# Fitting a minibinder to a bacterial acyltransferase

The surface in question lies near the N terminus of a bacterial acyltransferase: a helical stretch rich in isoleucine and aromatic side chains, with charged residues among them. A 67-residue minibinder covers it, drawing on four helices.

Target sequence: MSIFRKIIFEFNKIYYPWKIRKTAKFYRGKLYVGGKSYVTGNTILGDNVCFNGMAISGKGEVNIGDNFHSGPGCQIITSFHNYEGNAIPYDDTFIDKDVIIGDNVWLGNNVIILGGVTIGEGAIIQAGSVVCKNIPPYAIAGGHPAISFKYRDKDHYNKLKKEERFH

Starting binder: RLSDFYLDFIFNFFYRIFSSDDDDEDDFSDLRREFRQAFGDKFFNELKEMFKTPEGRRQFLEELRKQ

Co-folded model of the target and the binder:
């Protein structure tokens, strides 16, 4: 590896977690950033959060619990133009909606989460999904729109959680 | 190949990092310490010296653009 490739590598590895920690409203503990990611000043992060490529935008509050993992290409969008106002296709006002993500949630690659949803503890969101509605705890959901189609084995999940076996 | 915009961003970021002494308290103090740890004191100081002149800064950017 050339010395200048090392400089770029260290920039990416050090800059993004630092920027997120300076920007977030609150963070509780460890943060790992494996790819370009950014958050907002209304973002609240738990412990052991991993963004392998997450873009959070808008003025809505985003609350992410512990042990969250995202694959690359994920987005959380919390502000929307008002299409029910006084102009087409929308007027100059915005609608802001919060997002709540529980503990131990995993997003596959290229997942989009829209404002106004709650994703329950332990949910898995299949790659390429668009989450427009609440996802129950322990659900495995996918599609556009994302729909729950399977659930984790709760006994197995609760055993690992009790033993604190978090990746 | 990285875009010229991204390389300029990296360049300008390091210009800011190297413009202050390690003992200065500013918004980048923690970040500067992390980069010093990652590069090692000797190499970090060599880069800081390189950034003191327009020629050194130009050479740094030219080398980034080769990557």
């Amino acid at each position: 590896m050339s010395i200048f490739r090392k400089i770029i590598f260290e920039f990416n590895k050090i800059y993004y977690p630092w920027k997120i920690r300076k920007t977030a409203k609150f963070y509780r503990g460890k943060l790992y950033v494996g790819g370009k990611s950014y958050v907002t000043g209304n973002t609240i992060l738990g412990d052991n959060v991993c963004f392998n490529g997450m873009a959070i935008s808008g003025k809505g509050e985003v609350n992410i619990g512990d042990n969250f993992h995202s694959g690359p290409g994920c987005q959380i969008i919390t502000s929307f133009h008002n299409y029910e106002g006084n102009a087409i296709p929308y007027d100059d006002t915005f609608i802001d909606k919060d997002v709540i993500i529980g503990d131990n949630v995993w997003l596959g690659n290229n997942v989009i989460i829209l404002g106004g949803v709650t994703i329950g503890e332990g949910a898995i969101i299949q790659a390429g999904s668009v989450v427009c509605k609440n996802i129950p705890p322990y659900a495995i959901a996918g599609g556009h729109p994302a729909i729950s189609f399977k659930y984790r084995d709760k006994d197995h999940y609760n055993k690992l959680k009790k033993e604190e076996r978090f990746h | 190949r990285l875009s010229d915009f991204y390389l300029d961003f990296i360049f300008n970021f390091f210009y800011r990092i190297f413009s202050s002494d390690d003992d200065d308290e500013d918004d980048f103090s923690d970040l500067r310490r992390e980069f010093r740890q990652a590069f090692g004191d000797k190499f970090f100081n060599e880069l800081k010296e390189m950034f003191k002149t327009p020629e050194g800064r130009r050479q740094f950017l030219e080398e980034l653009r080769k990557q």

Each candidate adds mutations to the working design, the best version so far, and is compared with it. All structures and binding effects here are computed predictions, not laboratory measurements.

## 1. F9L and F28Y

The binder's Phe9 rests against the target's Phe11 and Tyr15, and its Phe28 against Trp18. With F9L and F28Y, the binder's predicted hold tightens, and both mutations carry forward.

Both new residues keep the same partners, while binder Leu2 and Ile10 lose touch with target Ile8. Leucine may fit the aromatic pair more comfortably, but the contacts alone don't explain the gain.

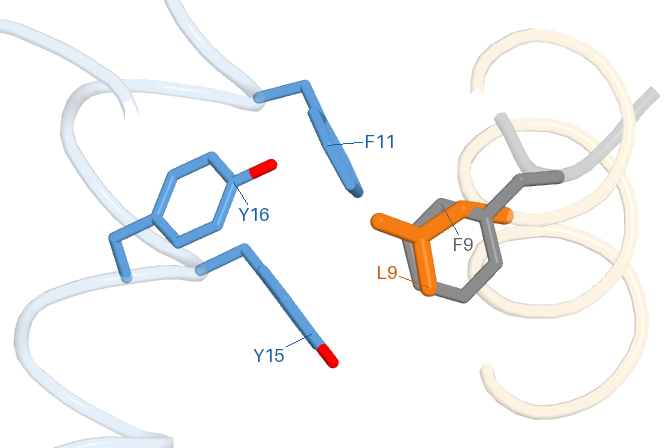
F9L beside target Phe11, Tyr15 and Tyr16, with the old side chain gray, the new one orange and target residues blue. Here and below, any dashes link polar atoms that lie close in one sampled model; the description keeps to bonds found in a majority of the models.

## 2. Y6D and F43L

Binder Tyr6 touches the target's Ile8 and Lys36 and hydrogen-bonds to Asn12; binder Phe43 covers Ile3 and Ile7. If tested, this candidate is expected to come out ahead, so it becomes the working design.

Asp6 forms a salt bridge with target Lys36, Leu43 keeps only Ile3, and binder Leu2 regains Ile8. Pairing opposite charges plausibly helps, though its effect can't be separated from that of F43L.

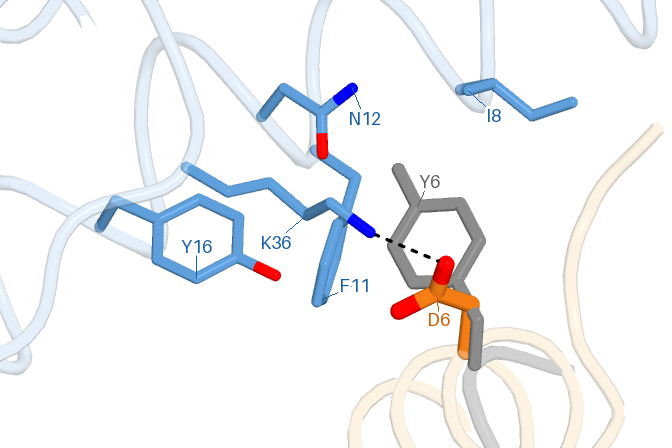
Y6D with target Ile8, Phe11, Asn12, Tyr16 and Lys36.

## 3. F14V, L31I and F35R

Binder Phe14 meets the target's Ile7 and Phe11, Leu31 meets Trp18, and Phe35 spans Glu10, Phe11 and Ile14. For this variant, the modelled interface binds far worse.

Ile31 keeps Trp18, but Val14 loses Ile7 and Arg35 only grazes Ile14. The binder shifts and the salt bridge breaks. Shrinking one hydrophobic side chain and replacing another with a charged one probably undermines the center of the interface.

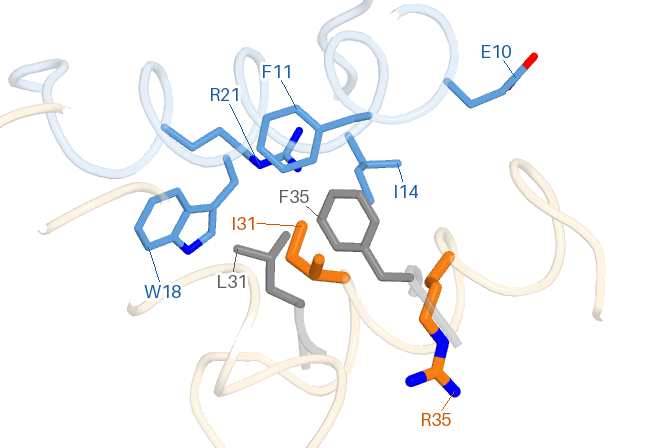
F35R and L31I with target Glu10, Phe11, Ile14, Trp18 and Arg21.

## 4. L2I and A38L

Binder Leu2 touches target Ile8, while Ala38 sits against Glu10 and makes a backbone hydrogen bond to Lys6. Engineered into the working design, L2I and A38L are predicted to loosen binding.

Ile2 keeps Ile8, but Leu38 meets Ile14 instead of alanine's partners. Binder Phe14 and Phe35 both lose target Phe11, and Phe35 also loses Glu10. The larger side chain at 38 may be wedging the helices apart.

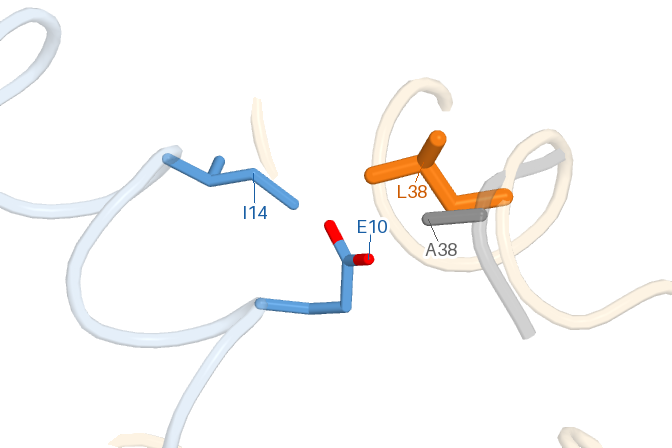
A38L beside target Glu10 and Ile14.

## 5. D6S and L43I

Binder Asp6 pairs with target Lys36, and Leu43 leans on Ile3. With D6S and L43I, the computed grip loosens.

Ile43 retains Ile3, and Ser6 hydrogen-bonds to Lys36. A neutral hydroxyl is likely a weaker partner for lysine than a carboxylate, although the new branching at 43 could also cost something.

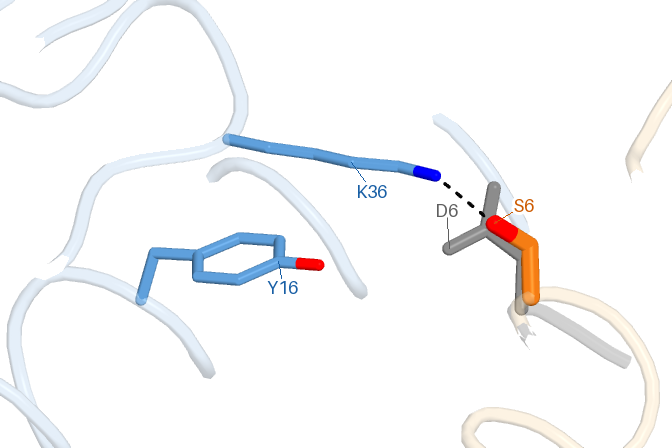
D6S near target Tyr16 and Lys36.

## 6. F35Y and F60M

Binder Phe35 contacts the target's Glu10, Phe11 and Ile14, and Phe60 contacts Phe4 and Ile7. The prediction puts this candidate behind the working design.

Tyr35 hydrogen-bonds to the target backbone at Phe11 and Tyr15 but gives up Glu10, and Met60 loses Ile7. The new bonds may not repay the lost packing and the cost of taking a hydroxyl out of water.

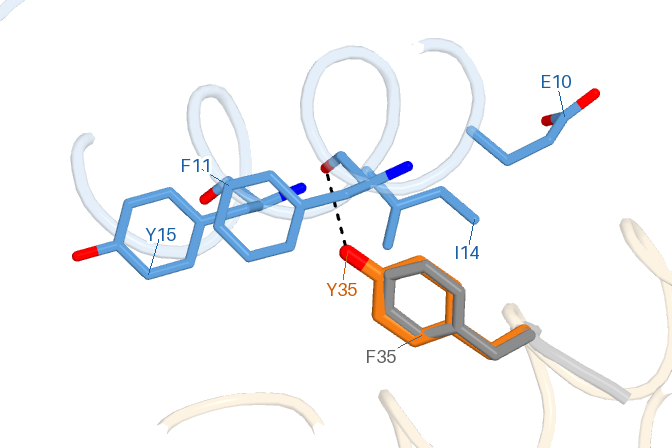
F35Y among target Glu10, Phe11, Ile14 and Tyr15.

## 7. D6N and M50F

Binder Asp6 holds the salt bridge to target Lys36, while Met50 just brushes Phe4. The variant carrying D6N and M50F is predicted to bind worse.

Asn6 hardly reaches Lys36, and Phe50 finds no lasting partner. Binder Leu2 also loses Ile8, and Gln67 its hydrogen bond to Ser2. Asparagine is nearly aspartate's shape, so the faded contact suggests that charge matters here.

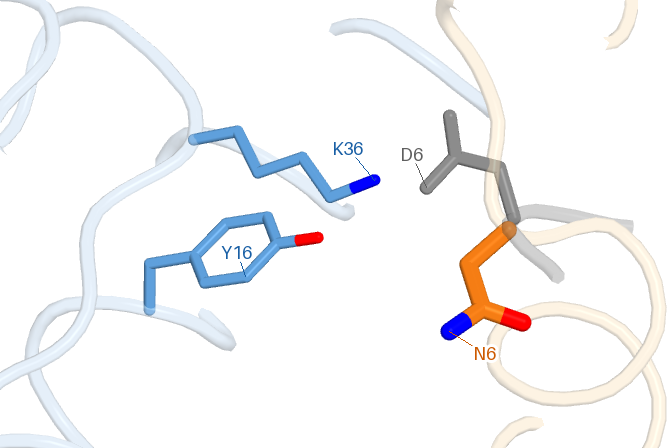
D6N near target Tyr16 and Lys36.

## 8. F14Y, F39L and L64R

Binder Phe14 lies against the target's Ile7 and Phe11, Phe39 against Ile7 and Glu10, and Leu64 against Ile8. Together, these mutations sharply weaken modelled binding.

Tyr14 keeps its partners and hydrogen-bonds to Ile7's backbone, Leu39 loses Ile7, and Arg64 trades Ile8 for Phe4. Binder Gln67 lets go of Ser2 and Ile8. Polar groups on this oily surface are a likely liability, but no single mutation can be blamed.

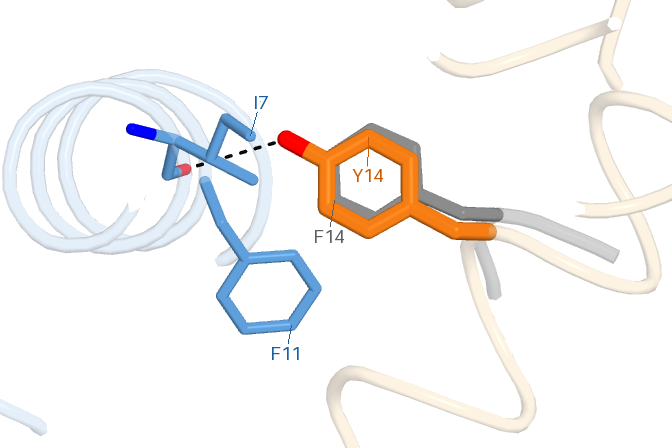
F14Y beside target Ile7 and Phe11.

## 9. D6Q, E34R and L43F

Binder Asp6 pairs with target Lys36, Glu34 touches Ile14, and Leu43 touches Ile3. With these three mutations, the hold is expected to slacken.

Arg34 keeps Ile14, Phe43 adds Ile7, and binder Leu9 picks up Tyr16, but Gln6 only skims Lys36. The extra packing apparently fails to offset the missing salt bridge.

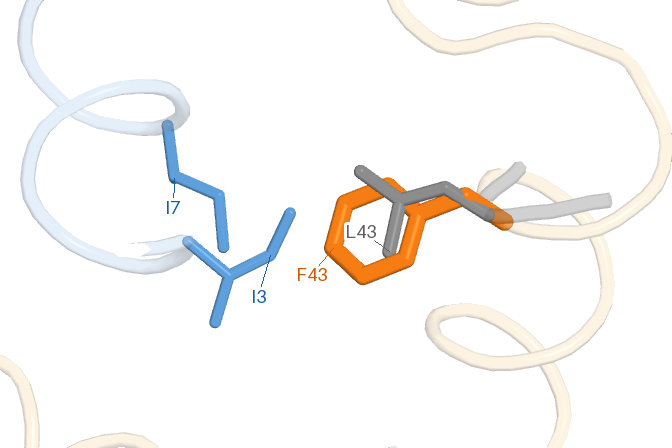
L43F beside target Ile3 and Ile7.

## 10. Y28E and E34K

Binder Tyr28 rests on target Trp18, and Glu34 on Ile14. If tested, this candidate should finish about level, according to the prediction, so the working design stays as it is.

Glu28 makes no stable contact, while Lys34 still meets Ile14. Unless the two effects cancel, the ring at 28 seems dispensable, and position 34 may contribute through its carbon chain more than its charge.

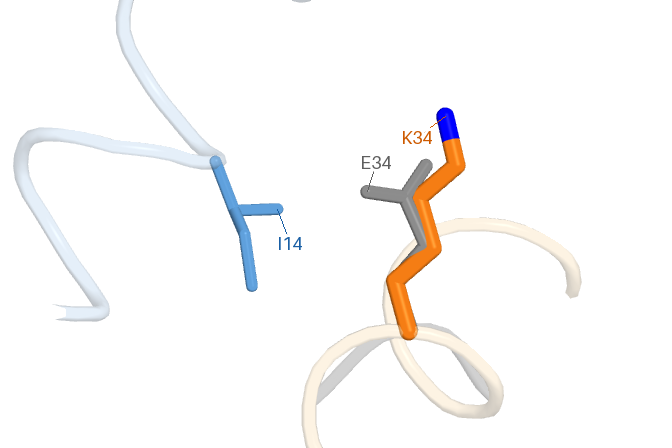
E34K beside target Ile14.

## 11. F35I, F39L and K42E

Binder Phe35 covers the target's Glu10, Phe11 and Ile14, Phe39 covers Ile7 and Glu10, and Lys42 has no regular partner. This variant is computed to bind better and becomes the working design.

Ile35 keeps Glu10 and Ile14, Leu39 keeps both its partners, and Glu42 stays free of the target. Binder Ile10 gains Ile8, and Leu43 gains Ile7. Smaller hydrophobic side chains may let the helices settle closer. F39L also appeared in candidate 8, so the credit belongs to the combination.

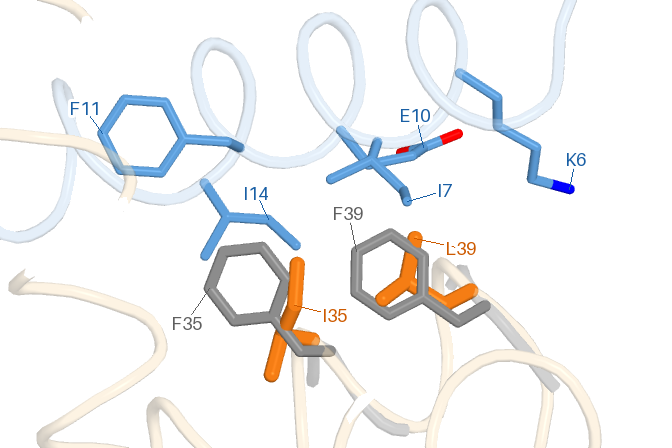
F35I and F39L with target Lys6, Ile7, Glu10, Phe11 and Ile14.

## 12. D6Q, L9F and E34R

Binder Asp6 pairs with target Lys36, Leu9 meets Phe11 and Tyr15, and Glu34 meets Ile14. Built into the working design, these mutations greatly loosen predicted binding.

Gln6 loses Lys36, Arg34 scarcely reaches Ile14, and Phe9 keeps leucine's partners. Elsewhere, binder Leu31 gains Ile14, but Ile10 loses Ile8, Ile35 loses Glu10 and Leu43 loses Ile7. Poorer seating probably compounds the loss of the salt bridge.

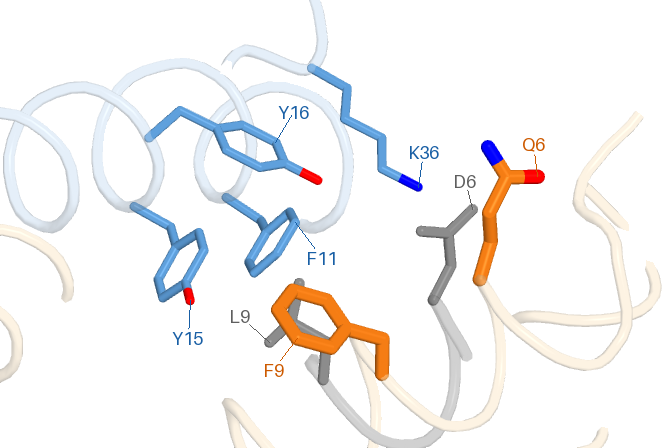
L9F and D6Q with target Phe11, Tyr15, Tyr16 and Lys36.

## 13. L2Y and E34D

Binder Leu2 contacts target Ile8, and Glu34 contacts Ile14. With L2Y and E34D, the modelled hold weakens.

Both new residues keep those partners, so the contacts leave the drop unexplained. Aspartate does offer less carbon chain to an isoleucine, but the bulkier Tyr2 could equally be responsible.

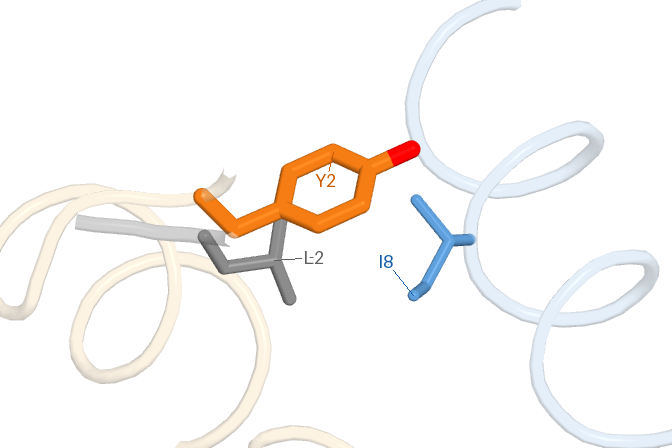
L2Y beside target Ile8.

## 14. F5D and L9F

Binder Phe5 lightly brushes the target's Tyr38, and Leu9 sits against Phe11 and Tyr15. This candidate is expected to fall far behind the working design.

Asp5 has no persistent contact. Phe9 keeps its partners, but binder Ile10, Ile35 and Leu43 lose the same contacts as in candidate 12. That repeat suggests a ring at 9 props the binder away, though L9F is never tried alone.

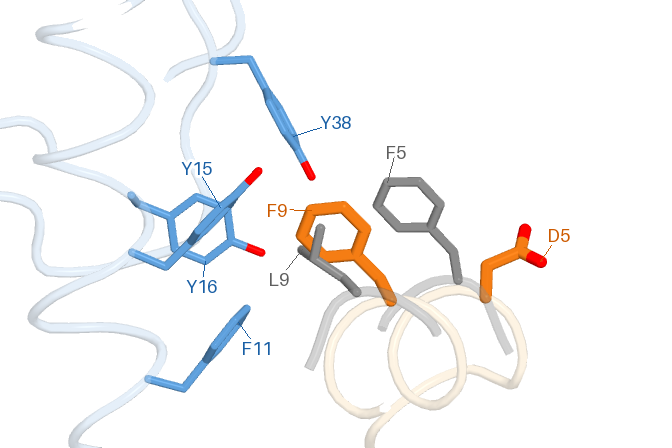
L9F and F5D with target Phe11, Tyr15, Tyr16 and Tyr38.

## 15. L39F and L43K

Binder Leu39 touches the target's Ile7 and Glu10, and Leu43 touches Ile3 and Ile7. For this variant, the predicted interface binds worse.

Phe39 extends to Ile3 and Lys6, while Lys43 loses Ile7. Binder Ile10 also loses Ile8, Ile35 loses Glu10 and Gln67 loses Arg5. The ring may crowd its neighbors, and lysine is probably a poor match for the isoleucines.

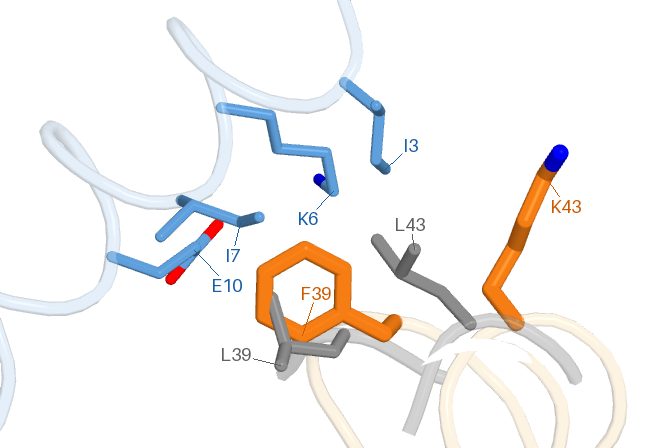
L39F and L43K with target Ile3, Lys6, Ile7 and Glu10.

## 16. A38Y and L64A

Binder Ala38 sits against target Glu10, and Leu64 against Ile8. Introducing A38Y and L64A is predicted to weaken binding severely.

The binder can no longer be placed reliably, so its new contacts are unknown. Tyrosine may be too large for alanine's spot, while Ala64 would leave less to cover Ile8.

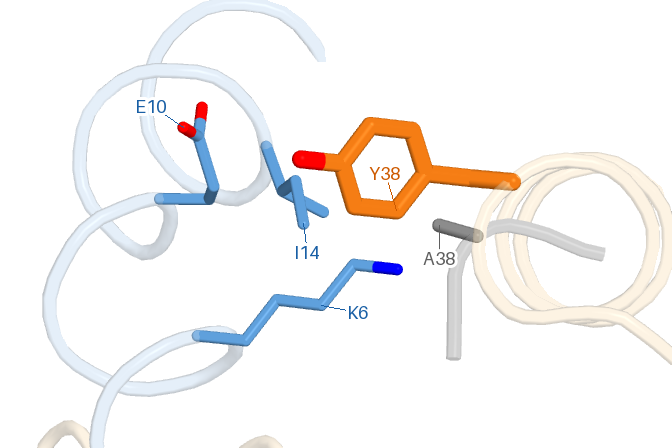
A38Y with target Lys6, Glu10 and Ile14.

## What this target wants

The best design is candidate 11, carrying Y6D, F9L, F28Y, F35I, F39L, K42E and F43L. It is predicted to bind far better than the start, with a confidently modelled interface.

Final binder: RLSDFDLDLIFNFFYRIFSSDDDDEDDYSDLRREIRQALGDELFNELKEMFKTPEGRRQFLEELRKQ

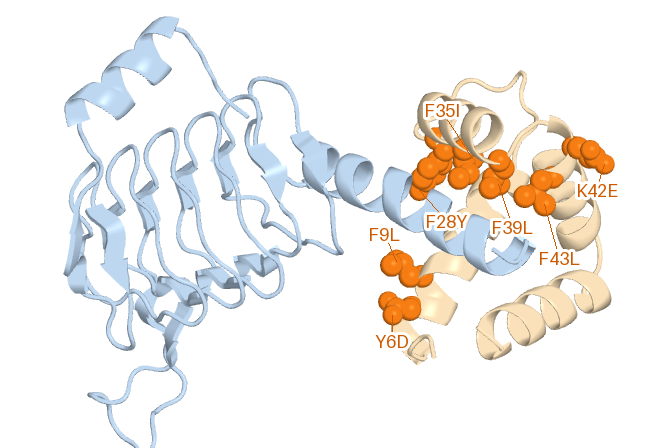
The final complex, with the target pale blue, the binder pale orange and side chains that differ from the start as orange spheres.

The predictions favor close hydrophobic coverage of the target helix. On the binder, that means leucine at 9 against the target's Phe11 and Tyr15, backed by Ile10, Phe13 and Phe14. It also means Ile35, Leu39 and Leu43 along the target's Ile14, Glu10, Ile7 and Ile3, with Phe60 on Phe4 and Leu64 on Ile8. The favored partner for target Lys36 is aspartate at binder position 6, while 38 appears best left as alanine. Positions 28 and 34 look more tolerant, at least of glutamate and lysine respectively.

The predictions disfavor neutral replacements for Asp6, extra bulk at 9 or 38, and hydroxyls or charges at 14, 35, 43 and 64. Because mutations always arrive in groups, each preference is an inference, but the pattern points to snug nonpolar side chains supported by a well-placed negative charge.